Designing a minibinder against a histidine-containing phosphotransfer protein

A binder for this site must cover a greasy patch ringed by negative charge. On the histidine-containing phosphotransfer protein from Rhynchospora, phenylalanines and aliphatic side chains lie on helices beside glutamates and an aspartate. Burying the hydrocarbon is favorable, but stripping water from a carboxylate is costly unless it receives a polar partner. Every structure here, and every gain, loss or tie, is computed rather than measured.

Target sequence: MPPRALSLAERRTMQRDNDRLLGALAQEGLLNHSTYQEFKEVVEDLGIAHGFVIQFFTTADEPINEMRKILSERSAVIDQDKMALQLSHIREPSDLFGMTKVSRACQAIRVAYQANDKERCLTCIRELKNDIAYVKPRLHQLISYERNIRDAGGRI

Starting minibinder, 94 residues: SPAENYNVDEDDSEFDVIGDDLSPEVKKLKRIRRKIKYLYRQTKKNLRQARAMLARGEGDAEELRKQIKNNEDLLDIIVKKIKKYKRLIKEAKQ

In silico complex, binder last:
Amino acid sequence: MPPRALSLAERRTMQRDNDRLLGALAQEGLLNHSTYQEFKEVVEDLGIAHGFVIQFFTTADEPINEMRKILSERSAVIDQDKMALQLSHIREPSDLFGMTKVSRACQAIRVAYQANDKERCLTCIRELKNDIAYVKPRLHQLISYERNIRDAGGRI
Amino acid sequence: SPAENYNVDEDDSEFDVIGDDLSPEVKKLKRIRRKIKYLYRQTKKNLRQARAMLARGEGDAEELRKQIKNNEDLLDIIVKKIKKYKRLIKEAKQ
């Protein structure tokens, strides 16, 4: 069932709250607003765009676990091609959505494995996992606001 | 479908090697096209997985058929967007 149409004042309040959330995310370096808007515009369908974001959070542990396996190999030399492939499964969607802090964490991992520094890689991977866990509920909150505004006849 | 056979890497090989970071507009358009190409690859992966599950009789067949149809439609949209940005990039370089 569609939600009841909101008044103009109610829609303005929802839009202000959404703008505040976006502003807070940008101030924390969690989400680049213009990049996120560009992503939504490229996809055009808000539900599909939200689906890609949710899928990322649902599947992000897989490449993290694979990187840990690569680093657990006995070789002193890190397999950079395998690391790069797994990292790309996080970096590409992070760059696409504008998750700036996650993208920077991905860059730190790349620098670490290029230096063949396994301990630094593991530290940076732990930080990446923490950053993803931190941004996840905030992006879910943003998605919820955006759905509510769209369902109320607003524009996102 | 024709969208499933689209070669997303067809247009990049020579232009991406040339130092084309001289134009901010071209750089932005290429960045957007890369984003759309990621969406293509991810959608195609999702489609392959849903079809494999359906063929094995795993999961809810009705839900899987809906997912397959949605991803097929999405691939058509994505290919049109990739072609649009190919044109925009060509125009921006002229």

Substitutions are always in the binder, and target residues are marked as such. Each design is built on, and compared with, the best so far, called the incumbent.

In the starting model, the binder's first helix lays Ile36 against target Val42, Tyr38 against target Glu92, Pro93 and Leu96, and Leu39 against target Phe52 and Leu96. Arg31 and Lys35 form salt bridges with target Glu38, and Arg41 with target Glu92. The second helix contributes Leu74 and Lys81.

The first design combines Ile32Leu, Leu39Tyr and Thr43Ile, and is expected to reduce affinity sharply. The model cannot place it reliably, leaving no new contacts to read. Tyrosine may bring too much bulk and polarity to the hydrophobic spot that Leu39 occupies.

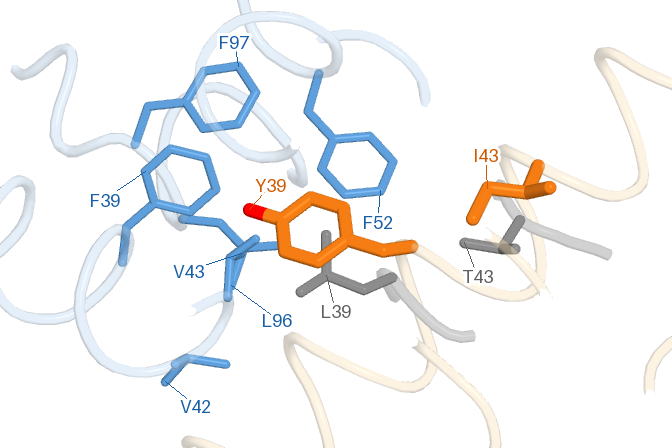
Leu39Tyr and Thr43Ile near target Phe39, Phe52 and Leu96, with old side chains gray, new ones orange and target residues blue. Only one of the repeated predictions is pictured each time, with dashes for its possible hydrogen bonds; the description keeps to bonds found in a majority of the models.

Arg51Lys, Lys81Ile and Arg87Lys together are expected to reduce affinity. Only position 81, on the second helix, has a lasting contact. Isoleucine trades lysine's salt bridge with target Glu44 for contact with target Val43, and the binder shifts. The new hydrophobic contact may not repay the lost charge pair.

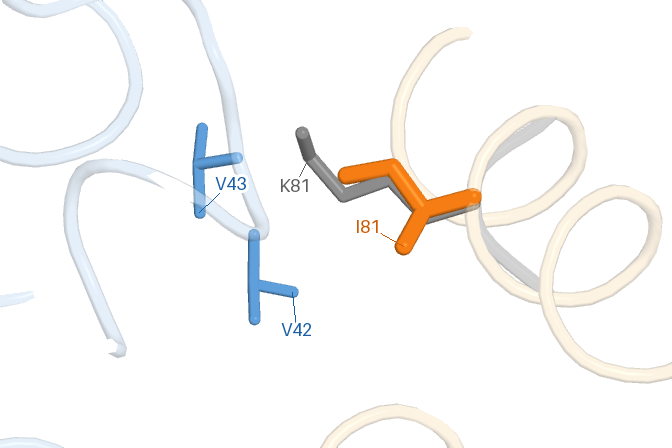
Lys81Ile near target Val42 and Val43, with the old binder laid onto the new pose.

With Ile32Met, Leu39Thr and Gln42Phe, affinity is expected to fall. Phe42 adds target Phe56 and Pro93 to glutamine's contact with target Phe52, but the binder moves and Tyr38 leaves target Pro93 and Leu96. Thr39 keeps leucine's partners while offering them a smaller, more polar surface, a possible cost.

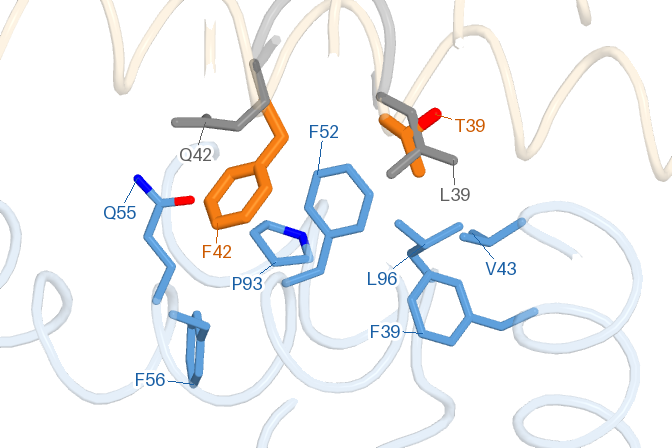
Leu39Thr and Gln42Phe near target Phe52, Phe56, Pro93 and Leu96.

Arg31Phe, Ile32Tyr and Ile36Val are expected to lower affinity. Phe31 cannot keep arginine's salt bridge with target Glu38, Tyr32 finds no new partner, and the shorter Val36 only grazes target Val42. Both losses plausibly contribute.

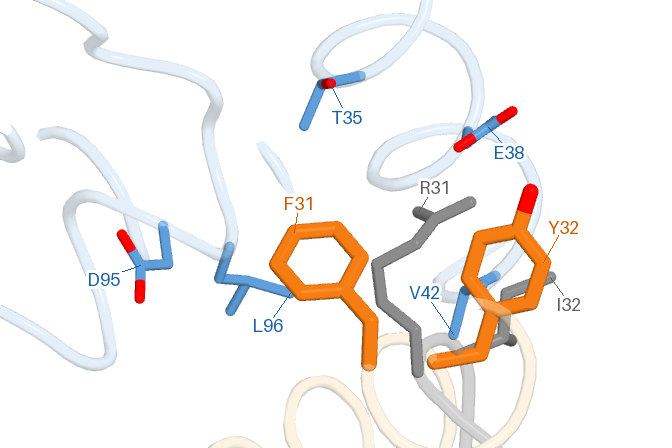
Ile32Tyr and Arg31Phe near target Glu38, Asp95 and Leu96.

A design with Ile32Thr, Ile36Tyr and Arg48Lys is expected to enhance affinity greatly, and becomes the incumbent. Where isoleucine met only target Val42, Tyr36 also covers target Leu46 and hydrogen-bonds to target Asp45. A ring tipped with a hydroxyl suits this boundary between hydrocarbon and acid, making it the likeliest contributor, although it is not tested alone. Thr32 only brushes the target, and Lys48 stays clear. The binder resettles, with Lys35 against target Phe39 and Val42, and Lys81 paired with target Asp45.

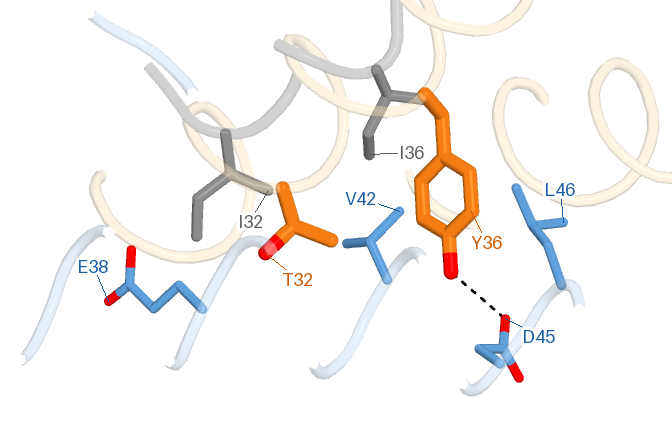
Ile36Tyr and Ile32Thr near target Glu38, Val42, Asp45 and Leu46.

Lys35Ile, Tyr38Trp and Lys81Leu are expected to leave affinity about unchanged, so the incumbent stands. The larger Trp38 adds target Phe39 and Phe52 to tyrosine's partners. However, the salt bridges from positions 35, 41 and 81 disappear, as does the Tyr36 hydrogen bond. Extra burial may roughly offset the polar losses.

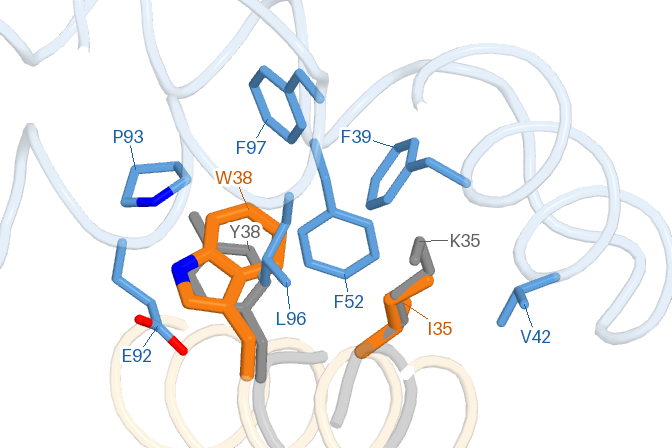
Tyr38Trp and Lys35Ile near target Phe39, Val42, Phe52 and Phe97.

For Tyr36Ile, Tyr38His and Leu74Tyr, a large reduction in affinity is expected. Ile36 loses target Asp45 and Leu46, while the smaller, more polar His38 loses hold of the patch around target Pro93, Leu96 and Phe97. Tyr74 reaches target Phe52 in a shifted pose, which apparently cannot make up for both tyrosines.

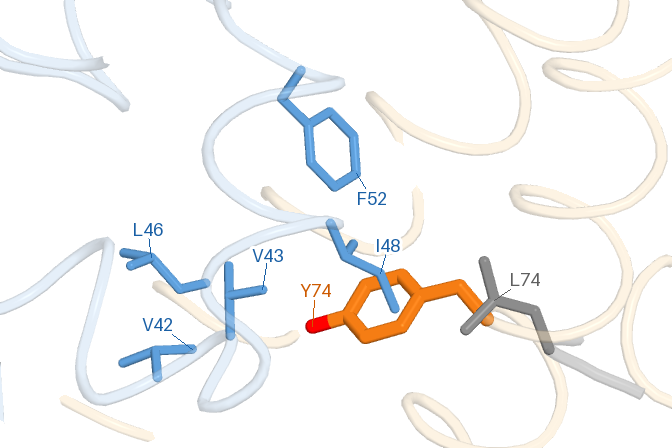
Leu74Tyr near target Leu46, Ile48 and Phe52.

Combining Arg31Met, Tyr36Ile and Leu39Phe is expected to reduce affinity severely. No dependable arrangement emerges, so any explanation rests on the old contacts. The substitutions remove the groups that engage target Glu38 and Asp45, and put a rigid ring where leucine meets target Phe39 and Phe52.

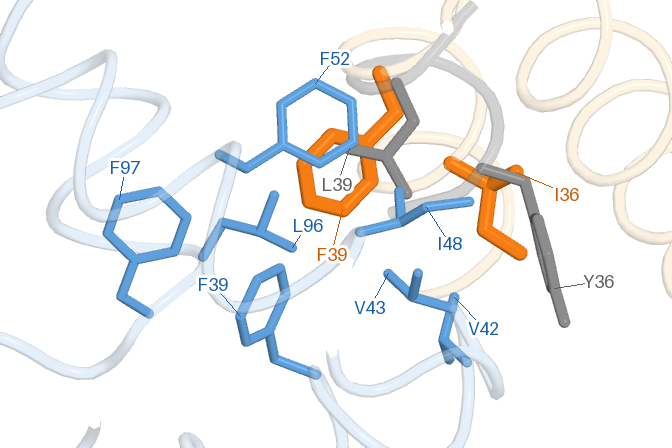
Leu39Phe and Tyr36Ile near target Phe39, Val42 and Phe52.

Lys35Ile, Tyr36Leu and Leu39Trp bring an expected drop in affinity. Ile35 gives up target Glu38 and reaches target Leu96. Leu36 keeps target Leu46 but has no hydroxyl for target Asp45. Trp39 exchanges target Phe39 for target Ile48, and its bulk may be what shifts the binder, drawing Gln42 off target Phe52.

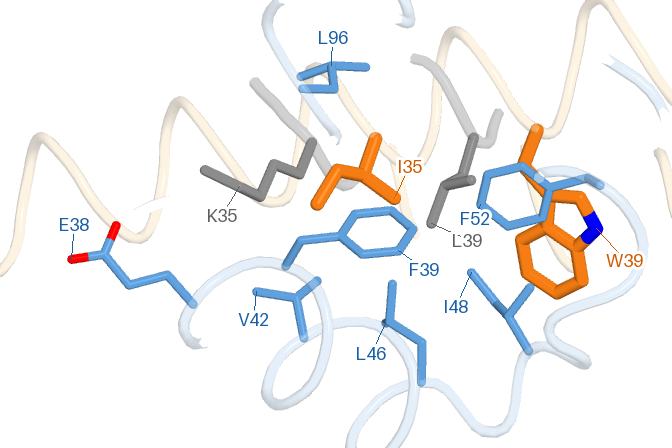
Lys35Ile and Leu39Trp near target Phe39, Val42, Ile48 and Phe52.

With Tyr38Trp, Glu72Lys and Lys80Arg, essentially no change in affinity is expected, and the incumbent stays. Positions 72 and 80 remain off the interface, giving a fairly clean view of position 38. Tryptophan gains target Phe52, loses target Glu92 and keeps the other hydrophobic partners, suggesting that either ring serves.

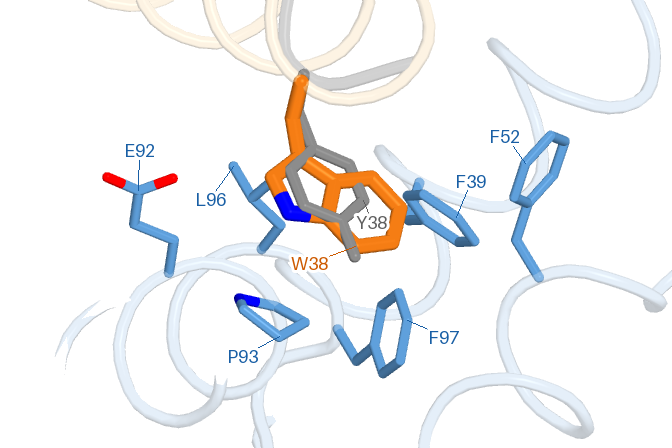
Tyr38Trp near target Phe52, Glu92, Pro93, Leu96 and Phe97.

Leu22Asp, Lys35Ile and Ile77Val are expected to enhance affinity, and this design becomes the incumbent. Ile35 gives up lysine's salt bridge but stays against target Phe39 and Val42, while Arg31 still serves target Glu38. Isoleucine may fit these nonpolar neighbors without the cost of partly burying a charge. Its share is uncertain, since it also appears in designs that tie or lose, and the contacts say little about the other substitutions: Asp22 lies in a loop off the interface, and Val77 skims target Leu46 as isoleucine did.

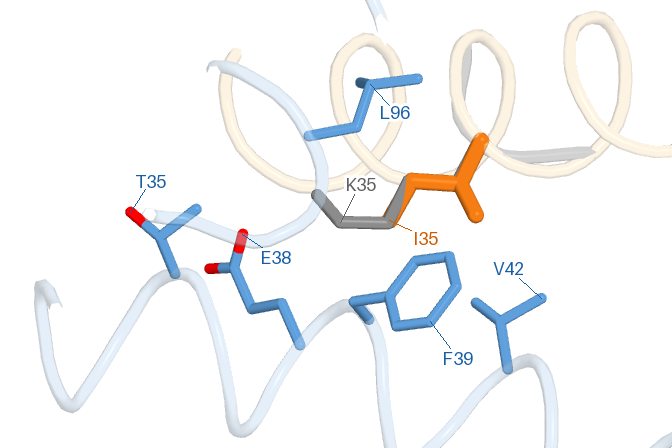
Lys35Ile near target Glu38, Phe39 and Val42.

Affinity is expected to fall steeply with Tyr36Phe, Leu39Phe and Lys81Leu. Both partners of target Asp45 are gone, and the binder docks differently, with all the new side chains meeting target Phe52. Phe39 of the binder also reaches target Phe56, Pro93 and Phe97, so a well-surrounded side chain need not mean a better complex.

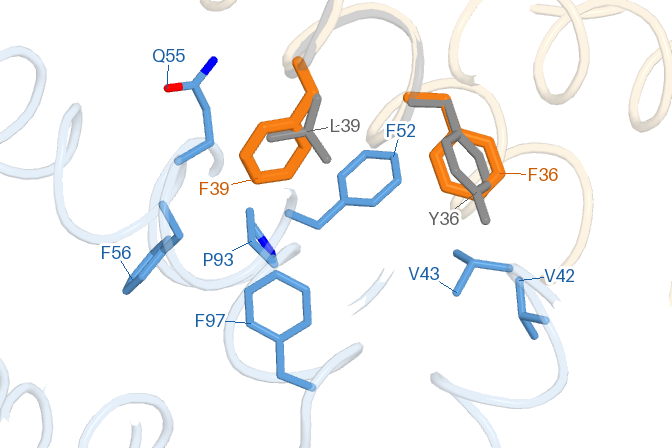
Leu39Phe and Tyr36Phe near target Phe52, Phe56 and Phe97, with the old binder laid onto the new pose.

Leu39Val, Gln67Glu and Lys81Ile are expected to reduce affinity substantially. Val39 keeps target Phe52 and adds target Ile48, while Glu67 makes no lasting contact. Ile81 drops the salt bridge to target Asp45, and Tyr36 switches its hydrogen bond to the backbone of target Val42. Similar losses at target Asp45 were tolerated earlier, so the shorter, branched side chain at 39 may also matter.

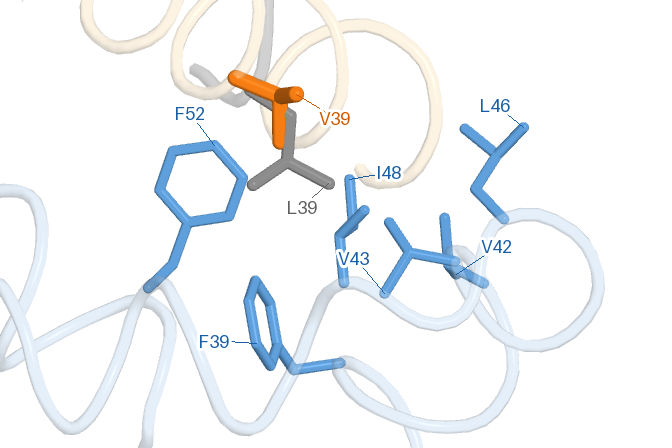
Leu39Val near target Phe39, Ile48 and Phe52.

A reduction in affinity is expected from Ile35Phe, Tyr38Phe and Gln42His. Phe35 spreads onto target Glu38 and Leu96, and His42 adds a hydrogen bond to target Gln55. Against that, Phe38 swaps target Phe97 for target Phe52, and Arg41 loses its salt bridge to target Glu92. These mixed changes do not clearly explain the result.

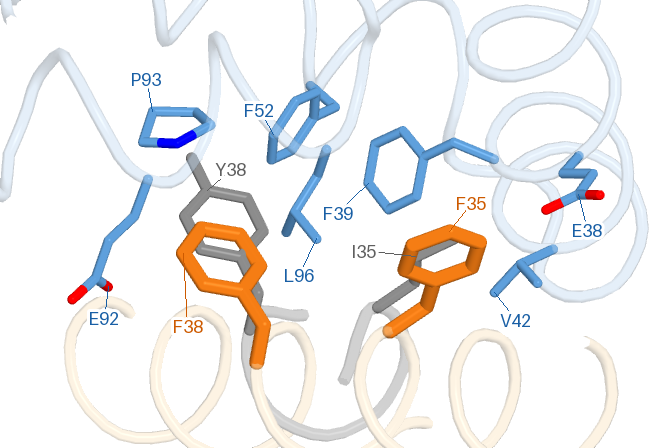
Tyr38Phe and Ile35Phe near target Phe39, Phe52, Glu92 and Leu96.

Ile35Gln, Tyr36Glu and Lys81Val are expected to cut affinity drastically. The model settles on no trustworthy complex. Repulsion is a reasonable guess: a carboxylate replaces the hydrogen-bond donor beside target Asp45 just as the nearby lysine is removed. Glutamine also brings polarity to target Phe39 and Val42.

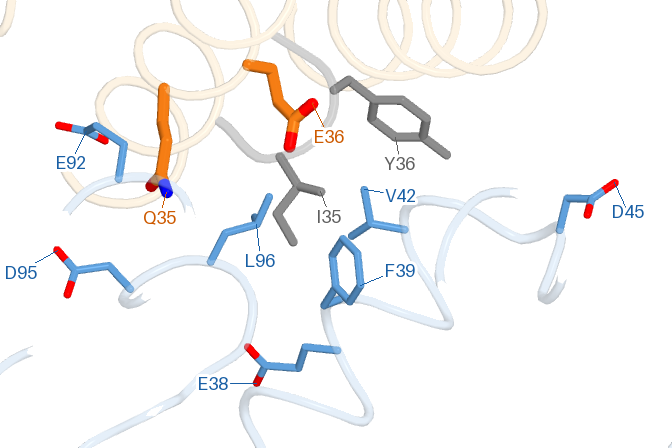
Tyr36Glu and Ile35Gln near target Phe39, Val42 and Asp45.

The design carrying Tyr38Trp, Thr43Tyr and Ile78Leu is expected to reduce affinity. Trp38 widens its reach to target Phe39 and Phe52, Tyr43 lies against target Ile48 and Phe52 where threonine hardly reached, and Leu78 keeps target Leu46. The contacts do not account for the decline, though tryptophan's earlier ties point toward the other substitutions.

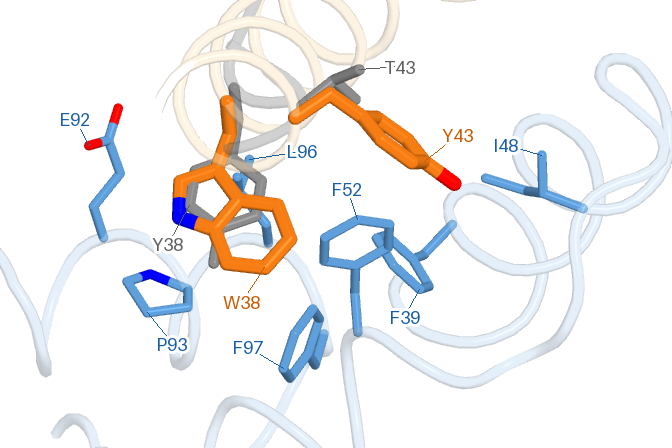
Tyr38Trp and Thr43Tyr near target Phe39, Ile48 and Phe52.

With Arg31Phe, Tyr38Phe and Lys81Phe, lower affinity is expected. Phe38 trades target Glu92 for target Phe39. Phe31 and Phe81 find hydrophobic partners in target Leu96 and Leu46, respectively, but forfeit the salt bridges to target Glu38 and Asp45, and the Tyr36 hydrogen bond goes too. The acidic rim seems poorly served by hydrocarbon alone.

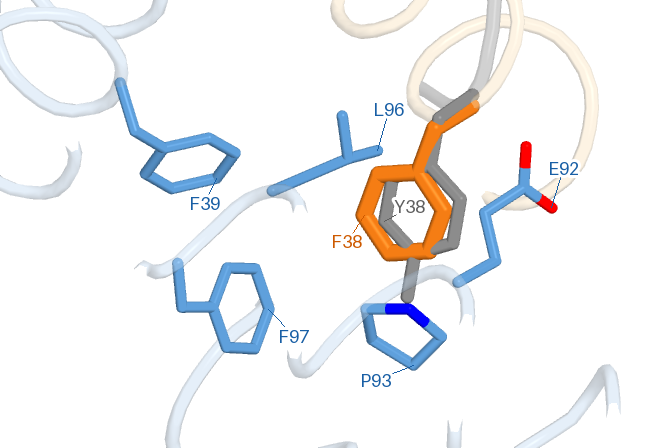
Tyr38Phe near target Phe39, Glu92, Pro93, Leu96 and Phe97.

Arg41Phe, Thr43Ile and Leu74Arg are expected to reduce affinity. Phe41 abandons the salt bridge to target Glu92 and gains nothing. Ile43 sits more fully against target Phe52, while Arg74 hydrogen-bonds to the backbone of target Gly47 but leaves target Leu46. Losing a charge pair and bringing charge beside target Ile48 may outweigh those additions.

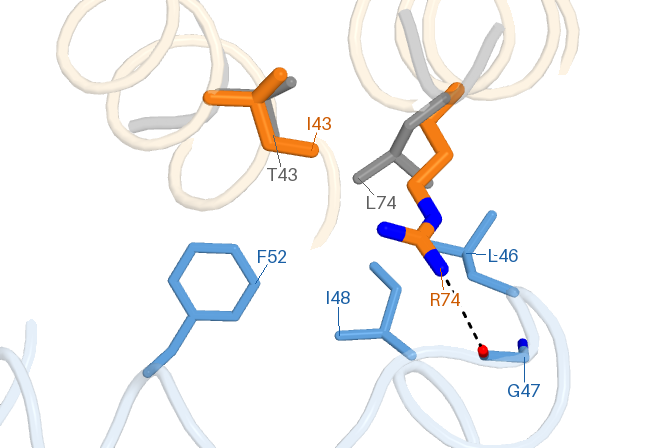
Leu74Arg and Thr43Ile near target Leu46, Gly47, Ile48 and Phe52.

The best design overall carries Ile32Thr, Ile36Tyr and Arg48Lys, followed by Leu22Asp, Lys35Ile and Ile77Val. Its interface is modelled with confidence, and it is expected to enhance affinity greatly over the start.

Final sequence: SPAENYNVDEDDSEFDVIGDDDSPEVKKLKRTRRIYKYLYRQTKKNLKQARAMLARGEGDAEELRKQIKNNEDLLDVIVKKIKKYKRLIKEAKQ

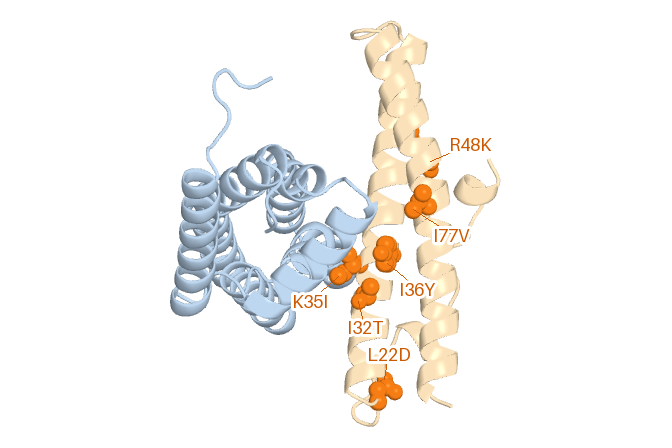
The whole final complex, with the target pale blue, the binder pale orange and side chains that differ from the start as orange spheres.

For this target, the predictions favor a hydrophobic center with polar partners at its edge. On the binder's first helix, that means isoleucine at 35 against target Phe39 and Val42, tyrosine at 36 to cover target Val42 and Leu46 while bonding to target Asp45, tyrosine or tryptophan at 38 over target Pro93, Leu96 and Phe97, and leucine at 39 against target Phe52. Gln42 also meets target Phe52, and Asn46 bonds to target Gln55. From the second helix, aliphatic Leu74 and Ile78 cover target Leu46. Around the rim, Arg31, Arg41 and Lys81 pair with target Glu38, Glu92 and Asp45, respectively.

The predictions disfavor replacing Tyr36, putting either larger or smaller side chains at 39, shrinking the ring at 38, and, in most designs, exchanging those rim charges for hydrocarbon. Because substitutions always come in groups, these preferences are inferences, firmest where a pattern recurs, as at positions 36 and 39.